The target is a DUF1236 domain-containing protein from Aurantimonadaceae.

Target sequence: MSRFGITWAAALAASLGFVTVSAQAKVNVVQFAASNPVANASLQNPPSLGASVPSSVNLQSIDGASNFGYFYYNGQPVIVDMRTRAIVKIGA

Starting minibinder sequence: SIIYITIDGPPRSEEEKRRIKEEVRRFLRENKRPGDEVRIIFDFPPESPDAINDMLEFYDDLRDIADQ

Here is the predicted structure of the unmutated complex.
Amino acid sequence: MSRFGITWAAALAASLGFVTVSAQAKVNVVQFAASNPVANASLQNPPSLGASVPSSVNLQSIDGASNFGYFYYNGQPVIVDMRTRAIVKIGA
Amino acid sequence: SIIYITIDGPPRSEEEKRRIKEEVRRFLRENKRPGDEVRIIFDFPPESPDAINDMLEFYDDLRDIADQ
Repeated sequence: MSRFGITWAAALAASLGFVTVSAQAKVNVVQFAASNPVANASLQNPPSLGASVPSSVNLQSIDGASNFGYFYYNGQPVIVDMRTRAIVKIGA
Repeated sequence: SIIYITIDGPPRSEEEKRRIKEEVRRFLRENKRPGDEVRIIFDFPPESPDAINDMLEFYDDLRDIADQ
């Protein structure tokens, strides 16, 4: 298992391996979202990775990790990049 | 238009992470036009909450590159 990749859906796809990154002393974003549930958001389409969250959806803040926020959909936390409102992780 | 950068597995080395960043930077320099949106997708199963948070730190690095 020595190969990992990047895939570029609209222009070019590239498969690349990752370098392990240590996130020492950070708030656990996913654990925070899972431990702090909120009412499910109403979306016209189910959330998908990379999709933008409509401005009508309120994103919850994560103490200690201002670059990310979350909302809930169908009982699952959805992690969002607060800079772009793009979905980066669905579920815990 | 939308440029999708999909990461299909966790990196195993610092060299792999550096290569990914270099390739993303080069690809965007050559292909990204004004008004293009870049979406970064981690398309692999999460192994633990801590591994996901490590992955999100790498996402931040890639987002910084995409926003240059």

All structures and all changes in binding described here are predictions rather than measurements.

## Trial 1: Asp8Phe and Asp50Ser

The pair Asp8Phe and Asp50Ser is predicted to underperform the starting design, which is the first template, the best design so far on which each change is made. The binder's Asp8, in a loop, only grazes target Ser15, and its Asp50, in helix 2, only grazes target Asn28. The variant cannot be placed reliably on the target, and such light contacts do not explain why. Both aspartates stay.

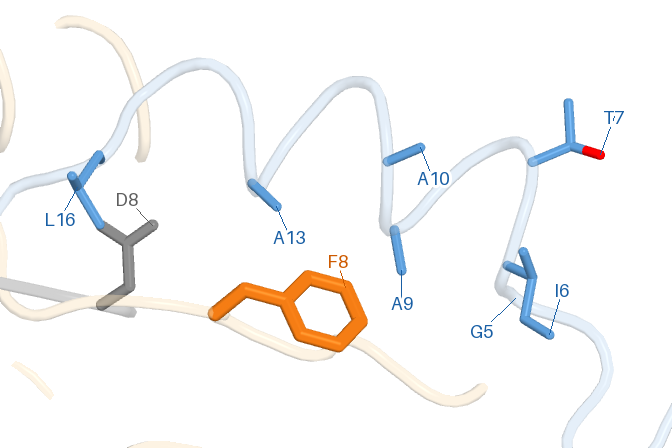
Asp8Phe near target Ile6, Thr7 and Leu16, with the old side chain in gray, the new one in orange and target residues in blue. The close-ups each come from a single predicted structure, whose polar contacts are dashed; some don't hold up in repeat predictions, and the text doesn't count them.

## Trial 2: Phe42Leu

The change Phe42Leu is computed to stabilize binding. Position 42 lies in the binder's strand 2, where the aromatic ring and the smaller leucine alike just brush target Leu49. The binder shifts, and its Arg63 loses a salt bridge to target Asp81. No new contact accounts for the gain, which may be an indirect effect of how the binder sits. Leu42 enters the template.

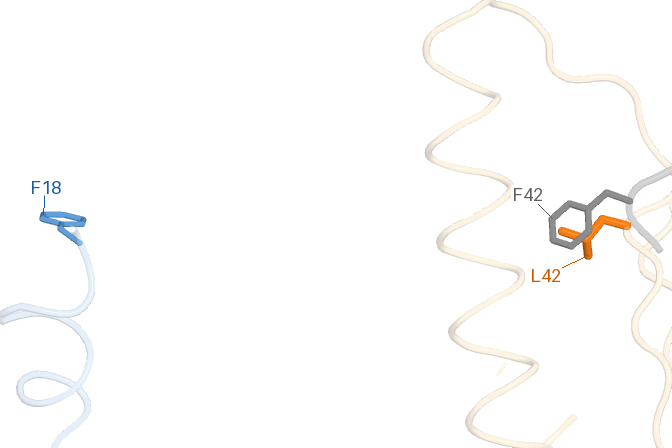
Phe42Leu, shown with target Phe18.

## Trial 3: Asp60Ser and Arg63Met

Given Asp60Ser and Arg63Met, predicted binding stays about level. In the template's helix 2, Asp60 hydrogen-bonds to target Asn67, rests against Phe68 and forms a salt bridge with Arg83, while binder Arg63 lies against target Arg83 and Thr84. Both replacements make only faint contact. The binder moves, however, and its Asp67 pairs with target Arg83, which may offset the losses. Neither change is kept.

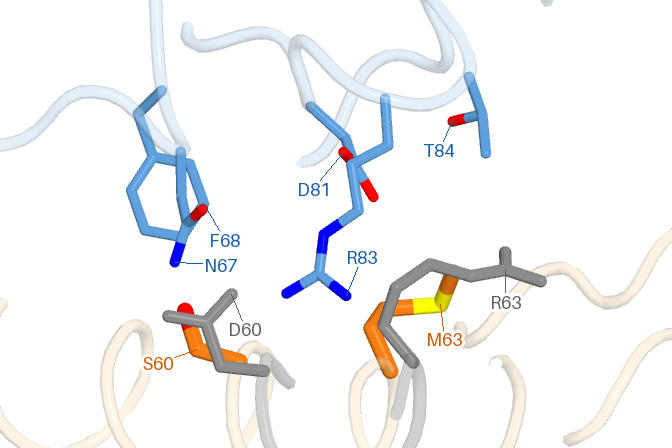
Asp60Ser and Arg63Met beside target Asn67, Phe68, Asp81, Arg83 and Thr84.

## Trial 4: Arg63Glu

The binder carrying Arg63Glu falls far below the template in predicted binding. The arginine packs against target Arg83 and Thr84, whereas the glutamate variant has no dependable placement. The change reverses a charge close to target Asp81, so repulsion between the acids is a plausible cause. The template keeps Arg63.

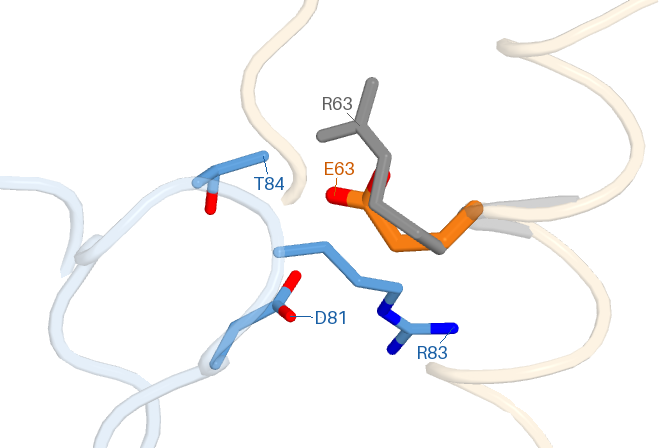
Arg63Glu near target Asp81, Arg83 and Thr84, with the variant laid onto the earlier design's pose.

## Trial 5: Pro45Glu and Ile52Val

Together, Pro45Glu and Ile52Val are predicted to outperform the template by a wide margin. Pro45, in a binder loop, has no lasting contact with the target, while Glu45 just reaches target Lys89. In helix 2, Ile52 lies against target Val30 and Lys89, and the shorter valine keeps only Val30.

An acid near the lysine may offer some attraction, and less hydrocarbon beside it may also suit the site. The changes arrive together, so neither can take the credit alone. Both are carried forward.

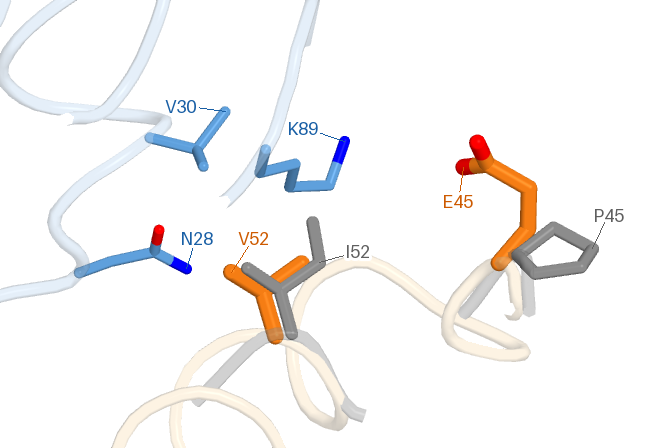
Pro45Glu and Ile52Val with target Asn28, Val30 and Lys89.

## Trial 6: Leu56Gly

For Leu56Gly, the computed verdict is a strong destabilization of binding. Leu56 projects from the binder's helix 2 onto the hydrophobic target residues Val29 and Phe68. Glycine retains only a trace of contact with Phe68, and the binder adopts a different pose. Removing the side chain probably leaves this patch uncovered, and glycine's flexibility may also weaken the helix. Leu56 stays.

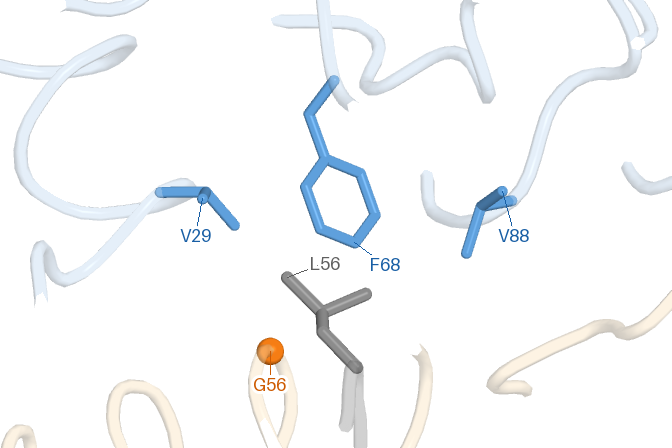
Leu56Gly facing target Val29, Phe68 and Val88.

## Trial 7: Leu56Ile and Asp64Glu

With Leu56Ile and Asp64Glu, modelled binding holds roughly steady. Isoleucine covers target Val29 and Phe68 as leucine does, although the binder sits differently. Farther along helix 2, the salt bridge from Asp64 to target Arg83 dwindles to a glancing contact with glutamate. Set beside the glycine variant, this suggests that position 56 needs hydrophobic bulk more than one exact shape. The template is unchanged.

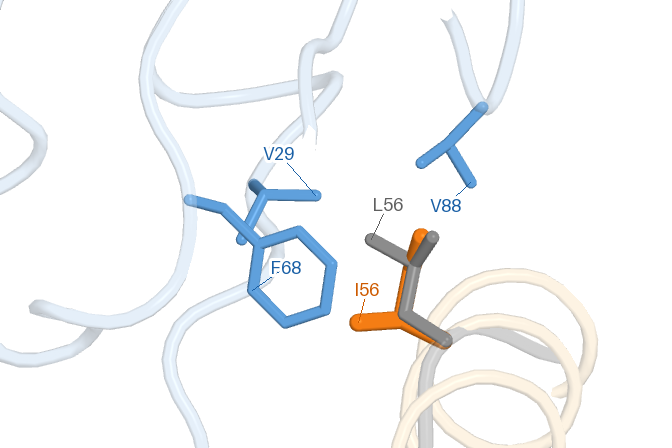
Leu56Ile against target Val29, Phe68 and Val88, with the old binder laid onto the new pose.

## Trial 8: Val52Glu

Carrying Val52Glu, the binder is expected to bind the target better than the template does. Both side chains rest on target Val30, so the contacts alone do not explain the gain. Glutamate can pack through its methylene groups while leaving its charged end exposed, and that charge may suit the neighborhood of target Lys89, although no salt bridge appears. Glu52 joins Leu42 and Glu45 in the template.

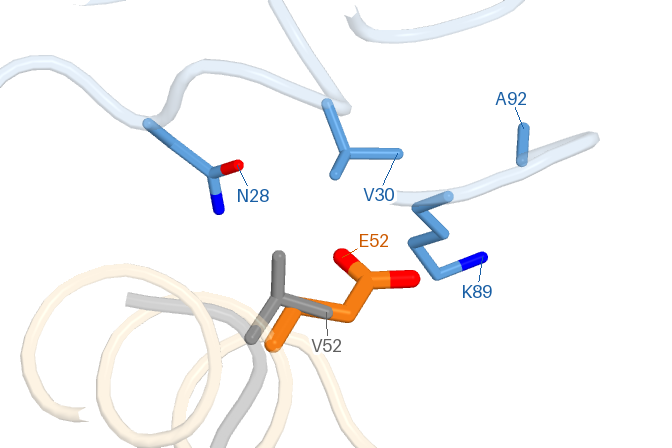
Val52Glu among target Asn28, Val30, Lys89 and Ala92.

## Trial 9: Arg63Met

On its own, Arg63Met is predicted to underperform the template. Methionine still lies against target Arg83, but it gives up Thr84 and brings no positive charge near target Asp81. As the binder shifts, its Arg39 gains hydrogen bonds to target Ser52 and the Gly50 backbone, and its Glu52 meets target Lys89. These gains apparently do not cover the loss, and Arg63 is retained. The level result in trial 3 comes with a second change and an earlier template, so it need not transfer.

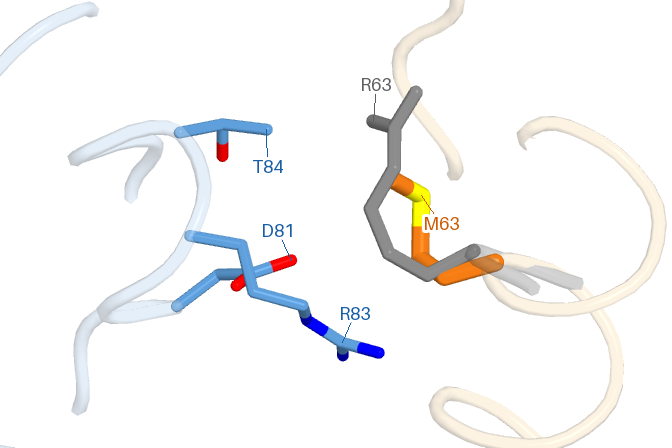
Arg63Met beside target Asp81, Arg83 and Thr84.

## Trial 10: Glu52Leu and Glu57Lys

The combination of Glu52Leu and Glu57Lys is modelled as strongly destabilizing for binding. In a shifted pose, Leu52 keeps the contact with target Val30 and adds Lys89. Glu57, also in helix 2, forms a salt bridge with target Lys26, whereas Lys57 finds no steady partner. Each change removes an acid near a target lysine, so poorer charge matching is a reasonable inference, though their shares cannot be separated. Both glutamates stay.

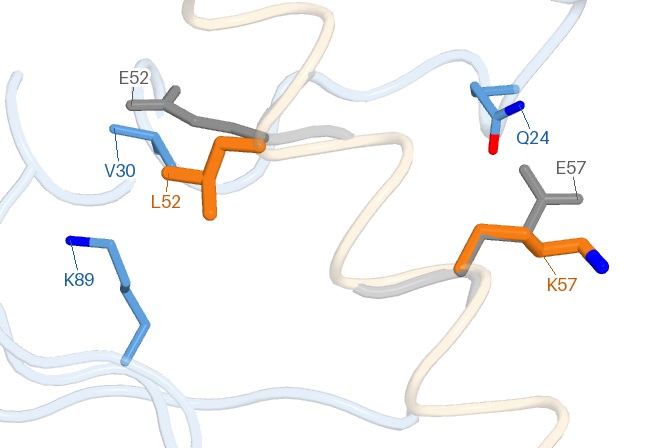
Glu52Leu and Glu57Lys near target Gln24, Val30 and Lys89, with the old binder laid onto the new pose.

## Trial 11: Asn53Ser and Asp67Thr

Predicted binding drops with Asn53Ser and Asp67Thr, both in helix 2. Binder Asn53 leans on target Asn28, and the shorter serine loses that contact. Binder position 67 has no steady contact as either residue, which makes position 53 the likelier cause without isolating it. The shifted binder gains a salt bridge from Glu52 to target Lys89, but this does not rescue it. Neither change is adopted.

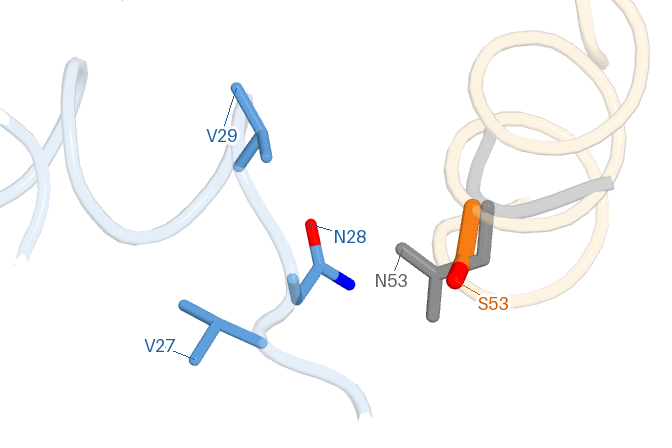
Asn53Ser next to target Val27, Asn28 and Val29.

## Trial 12: Glu57Leu and Asp60Asn

The binder bearing Glu57Leu and Asp60Asn trails the template in computed binding. Leu57 cannot form the salt bridge to target Lys26. Asn60 still packs against target Asn67 and Phe68, but its hydrogen bond goes to Arg83 in place of Asn67. The pose shifts, and binder Glu52 again pairs with target Lys89. The lost Lys26 bridge, shared with trial 10, suggests a role for Glu57, although neither trial tests it alone. The template stands.

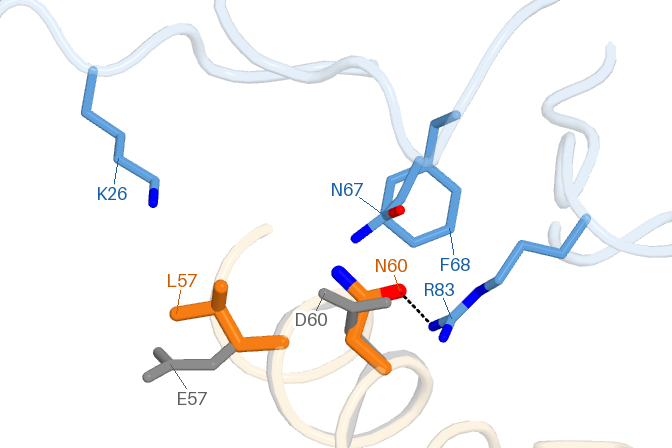
Glu57Leu and Asp60Asn with target Lys26, Asn67, Phe68 and Arg83.

## Trial 13: Glu52Ser

Set against the template, Glu52Ser is predicted to underperform. Serine still contacts target Val30. As the binder shifts, its Asn53 gains a hydrogen bond to the backbone of target Val29, and its Leu56 reaches target Ile79 and Val88. These added contacts do not explain a decline. Since both valine and serine fall short of glutamate, its charge or length probably matters more than polarity alone. Glu52 stays.

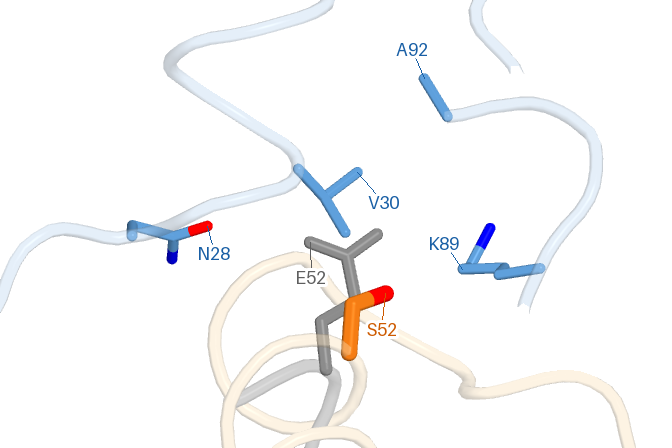
Glu52Ser among target Asn28, Val30, Lys89 and Ala92.

## Trial 14: Tyr59Met

The change Tyr59Met is computed to destabilize binding severely. From helix 2, Tyr59 nestles against target Phe68, Asp81 and Val88 and hydrogen-bonds to Asp81. With methionine, no trustworthy bound arrangement emerges. The site combines hydrophobic surface with an acid, which seems to call for tyrosine's flat ring and hydroxyl, and methionine has neither. Tyr59 is retained.

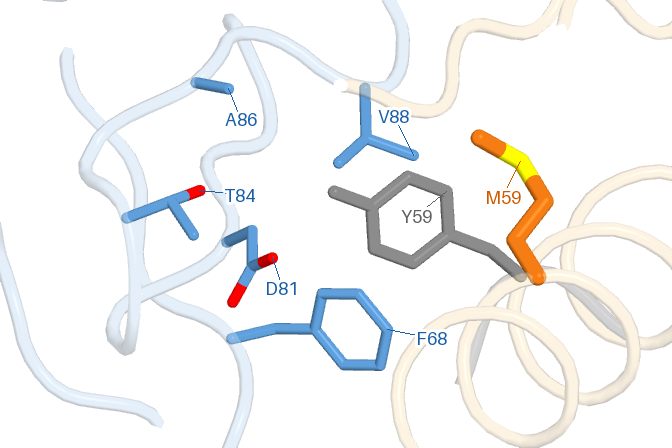
Tyr59Met near target Phe68, Asp81 and Val88, with the variant laid onto the earlier design's pose.

## Trial 15: Leu42Pro

Given Leu42Pro, modelled binding drops steeply. Leucine only skims target Leu49, while proline, in a shifted pose, presses on target Val88. Binder Tyr4 reaches target Thr7, and binder Glu52 bridges to target Lys89, but binder Met55 loses its contact with that lysine. Proline restricts the backbone and lacks the amide hydrogen used in strand pairing, so distortion of strand 2 is a likely explanation. Leu42 stays.

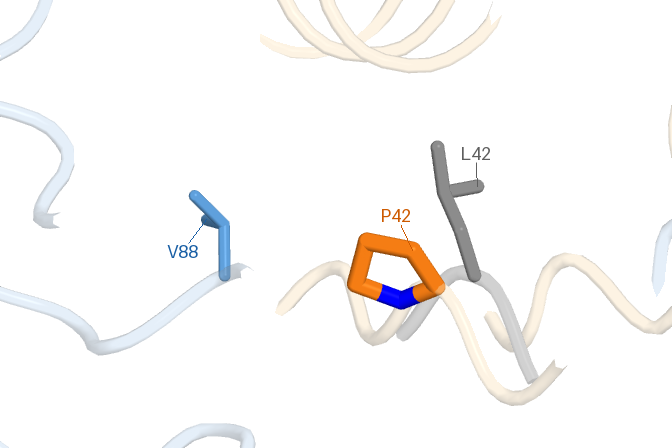
Leu42Pro beside target Val88, with the old binder laid onto the new pose.

## Trial 16: Glu37Lys

The binder carrying Glu37Lys roughly matches the template in predicted binding. Glu37, in strand 2, makes only marginal contact with target Ser52, and lysine makes none that persists. The pose shifts, and binder Arg39 gains a hydrogen bond to that serine. This charge reversal is probably tolerated because it lies at the rim of the interface. It is not carried forward.

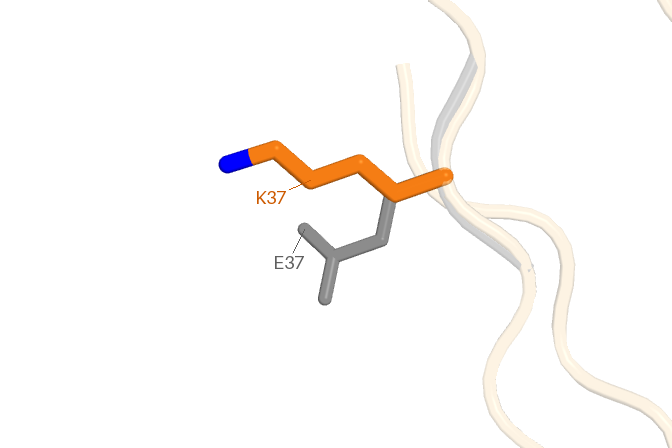
Glu37Lys, with the old binder laid onto the new pose and no target residue close enough to draw.

## Trial 17: Ile40Leu and Glu52Ile

The pair Ile40Leu and Glu52Ile is expected to bind far less well than the template. Binder position 40, in strand 2, has no steady target contact in either form. In a shifted pose, Ile52 lies against target Val30 and Lys89, as it does in the starting design. The result agrees with a preference for glutamate at 52, but Ile40Leu could also contribute through the binder's own fold. Neither is kept.

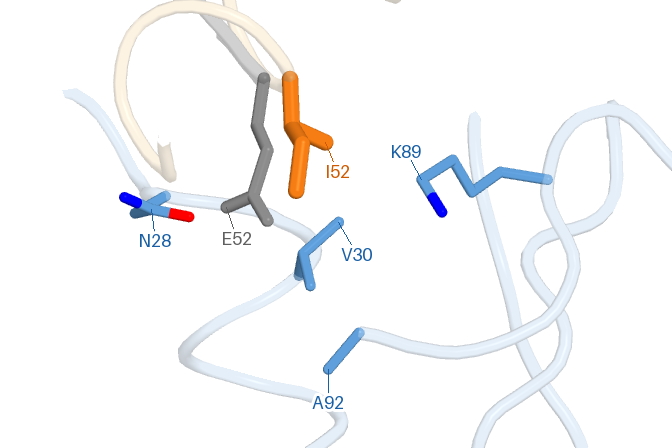
Glu52Ile among target Asn28, Val30, Lys89 and Ala92.

## Trial 18: Arg63Gln

For Arg63Gln, the predicted effect on binding is destabilizing. Like methionine in trial 9, glutamine keeps target Arg83 and loses Thr84. The binder shifts, and its Arg39 hydrogen-bonds to target Ser52 and the Gly50 backbone and touches Ala86. On this template, neither a polar nor a nonpolar neutral residue equals arginine, which suggests that its reach, its charge or both are useful. Arg63 stays.

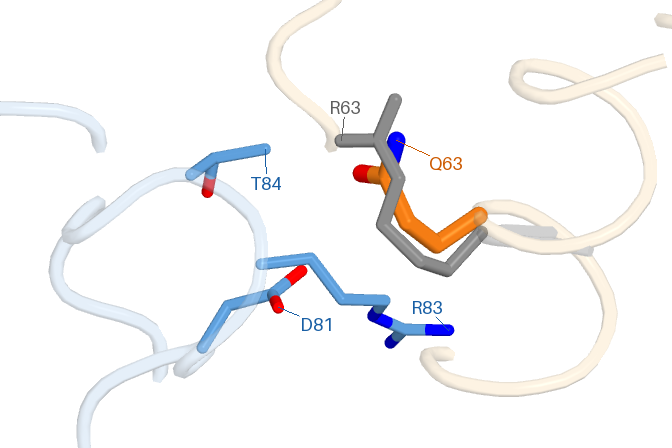
Arg63Gln near target Asp81, Arg83 and Thr84, with the old binder laid onto the new pose.

## Trial 19: Asp60Met

With Asp60Met, computed binding remains about level. Methionine loses the hydrogen bond to target Asn67 but, in a shifted pose, still lies against Asn67 and Phe68. Either that bond contributes little or nonpolar packing makes up for it. The template keeps Asp60.

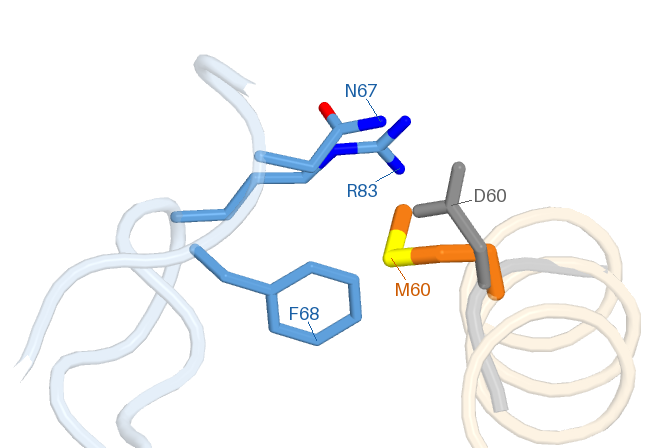
Asp60Met beside target Asn67, Phe68 and Arg83.

## What the target wants from a binder

The best design of the series is the variant from trial 8. It differs from the start by Phe42Leu, Pro45Glu and Ile52Glu, is predicted to bind far better, and has a confidently modelled interface.

Final sequence: SIIYITIDGPPRSEEEKRRIKEEVRRFLRENKRPGDEVRIILDFEPESPDAENDMLEFYDDLRDIADQ

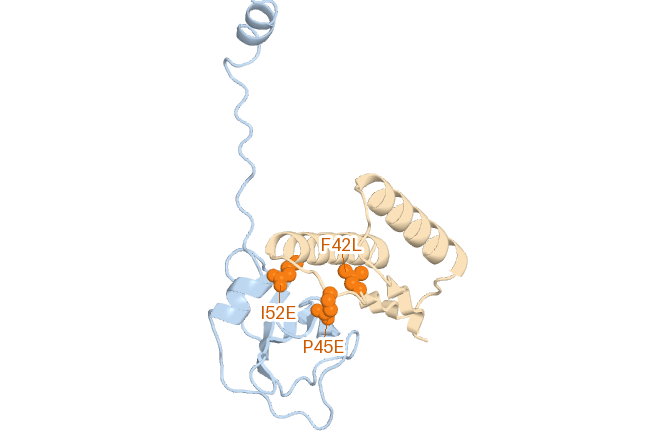
The whole final complex, with the target in pale blue, the binder in pale orange and the side chains that differ from the start as orange spheres.

The binder's helix 2 carries most of the interface. At its center, the predictions favor tyrosine at 59, to cover target Phe68 and Val88 and hydrogen-bond to Asp81, and a bulky aliphatic residue at 56, to meet target Val29 and Phe68. They favor arginine at 63, against target Arg83 and Thr84, and glutamate at 52, on target Val30 near Lys89. In strand 2 they prefer leucine at 42, for reasons the contacts leave open.

Evidence from paired changes supports, less firmly, binder Glu45 near target Lys89, Asn53 against target Asn28 and Glu57 bridged to target Lys26. The binder also places Ile41 on target Leu49 and Gly50, and Pro46 and Met55 on target Lys89, though these positions are untested. Its Asp64 bridges to target Arg83, yet a variant with glutamate there holds level, and positions 37 and 60 also allow some variation.

The predictions argue against glycine at 56, methionine at 59, proline at 42 and an acid at 63, and against giving up the glutamates at 52 and, less certainly, 57. Several variants gain hydrogen bonds or salt bridges and still lose predicted affinity, so the favored course is to preserve the central packing and match the surrounding charges before seeking extra contacts.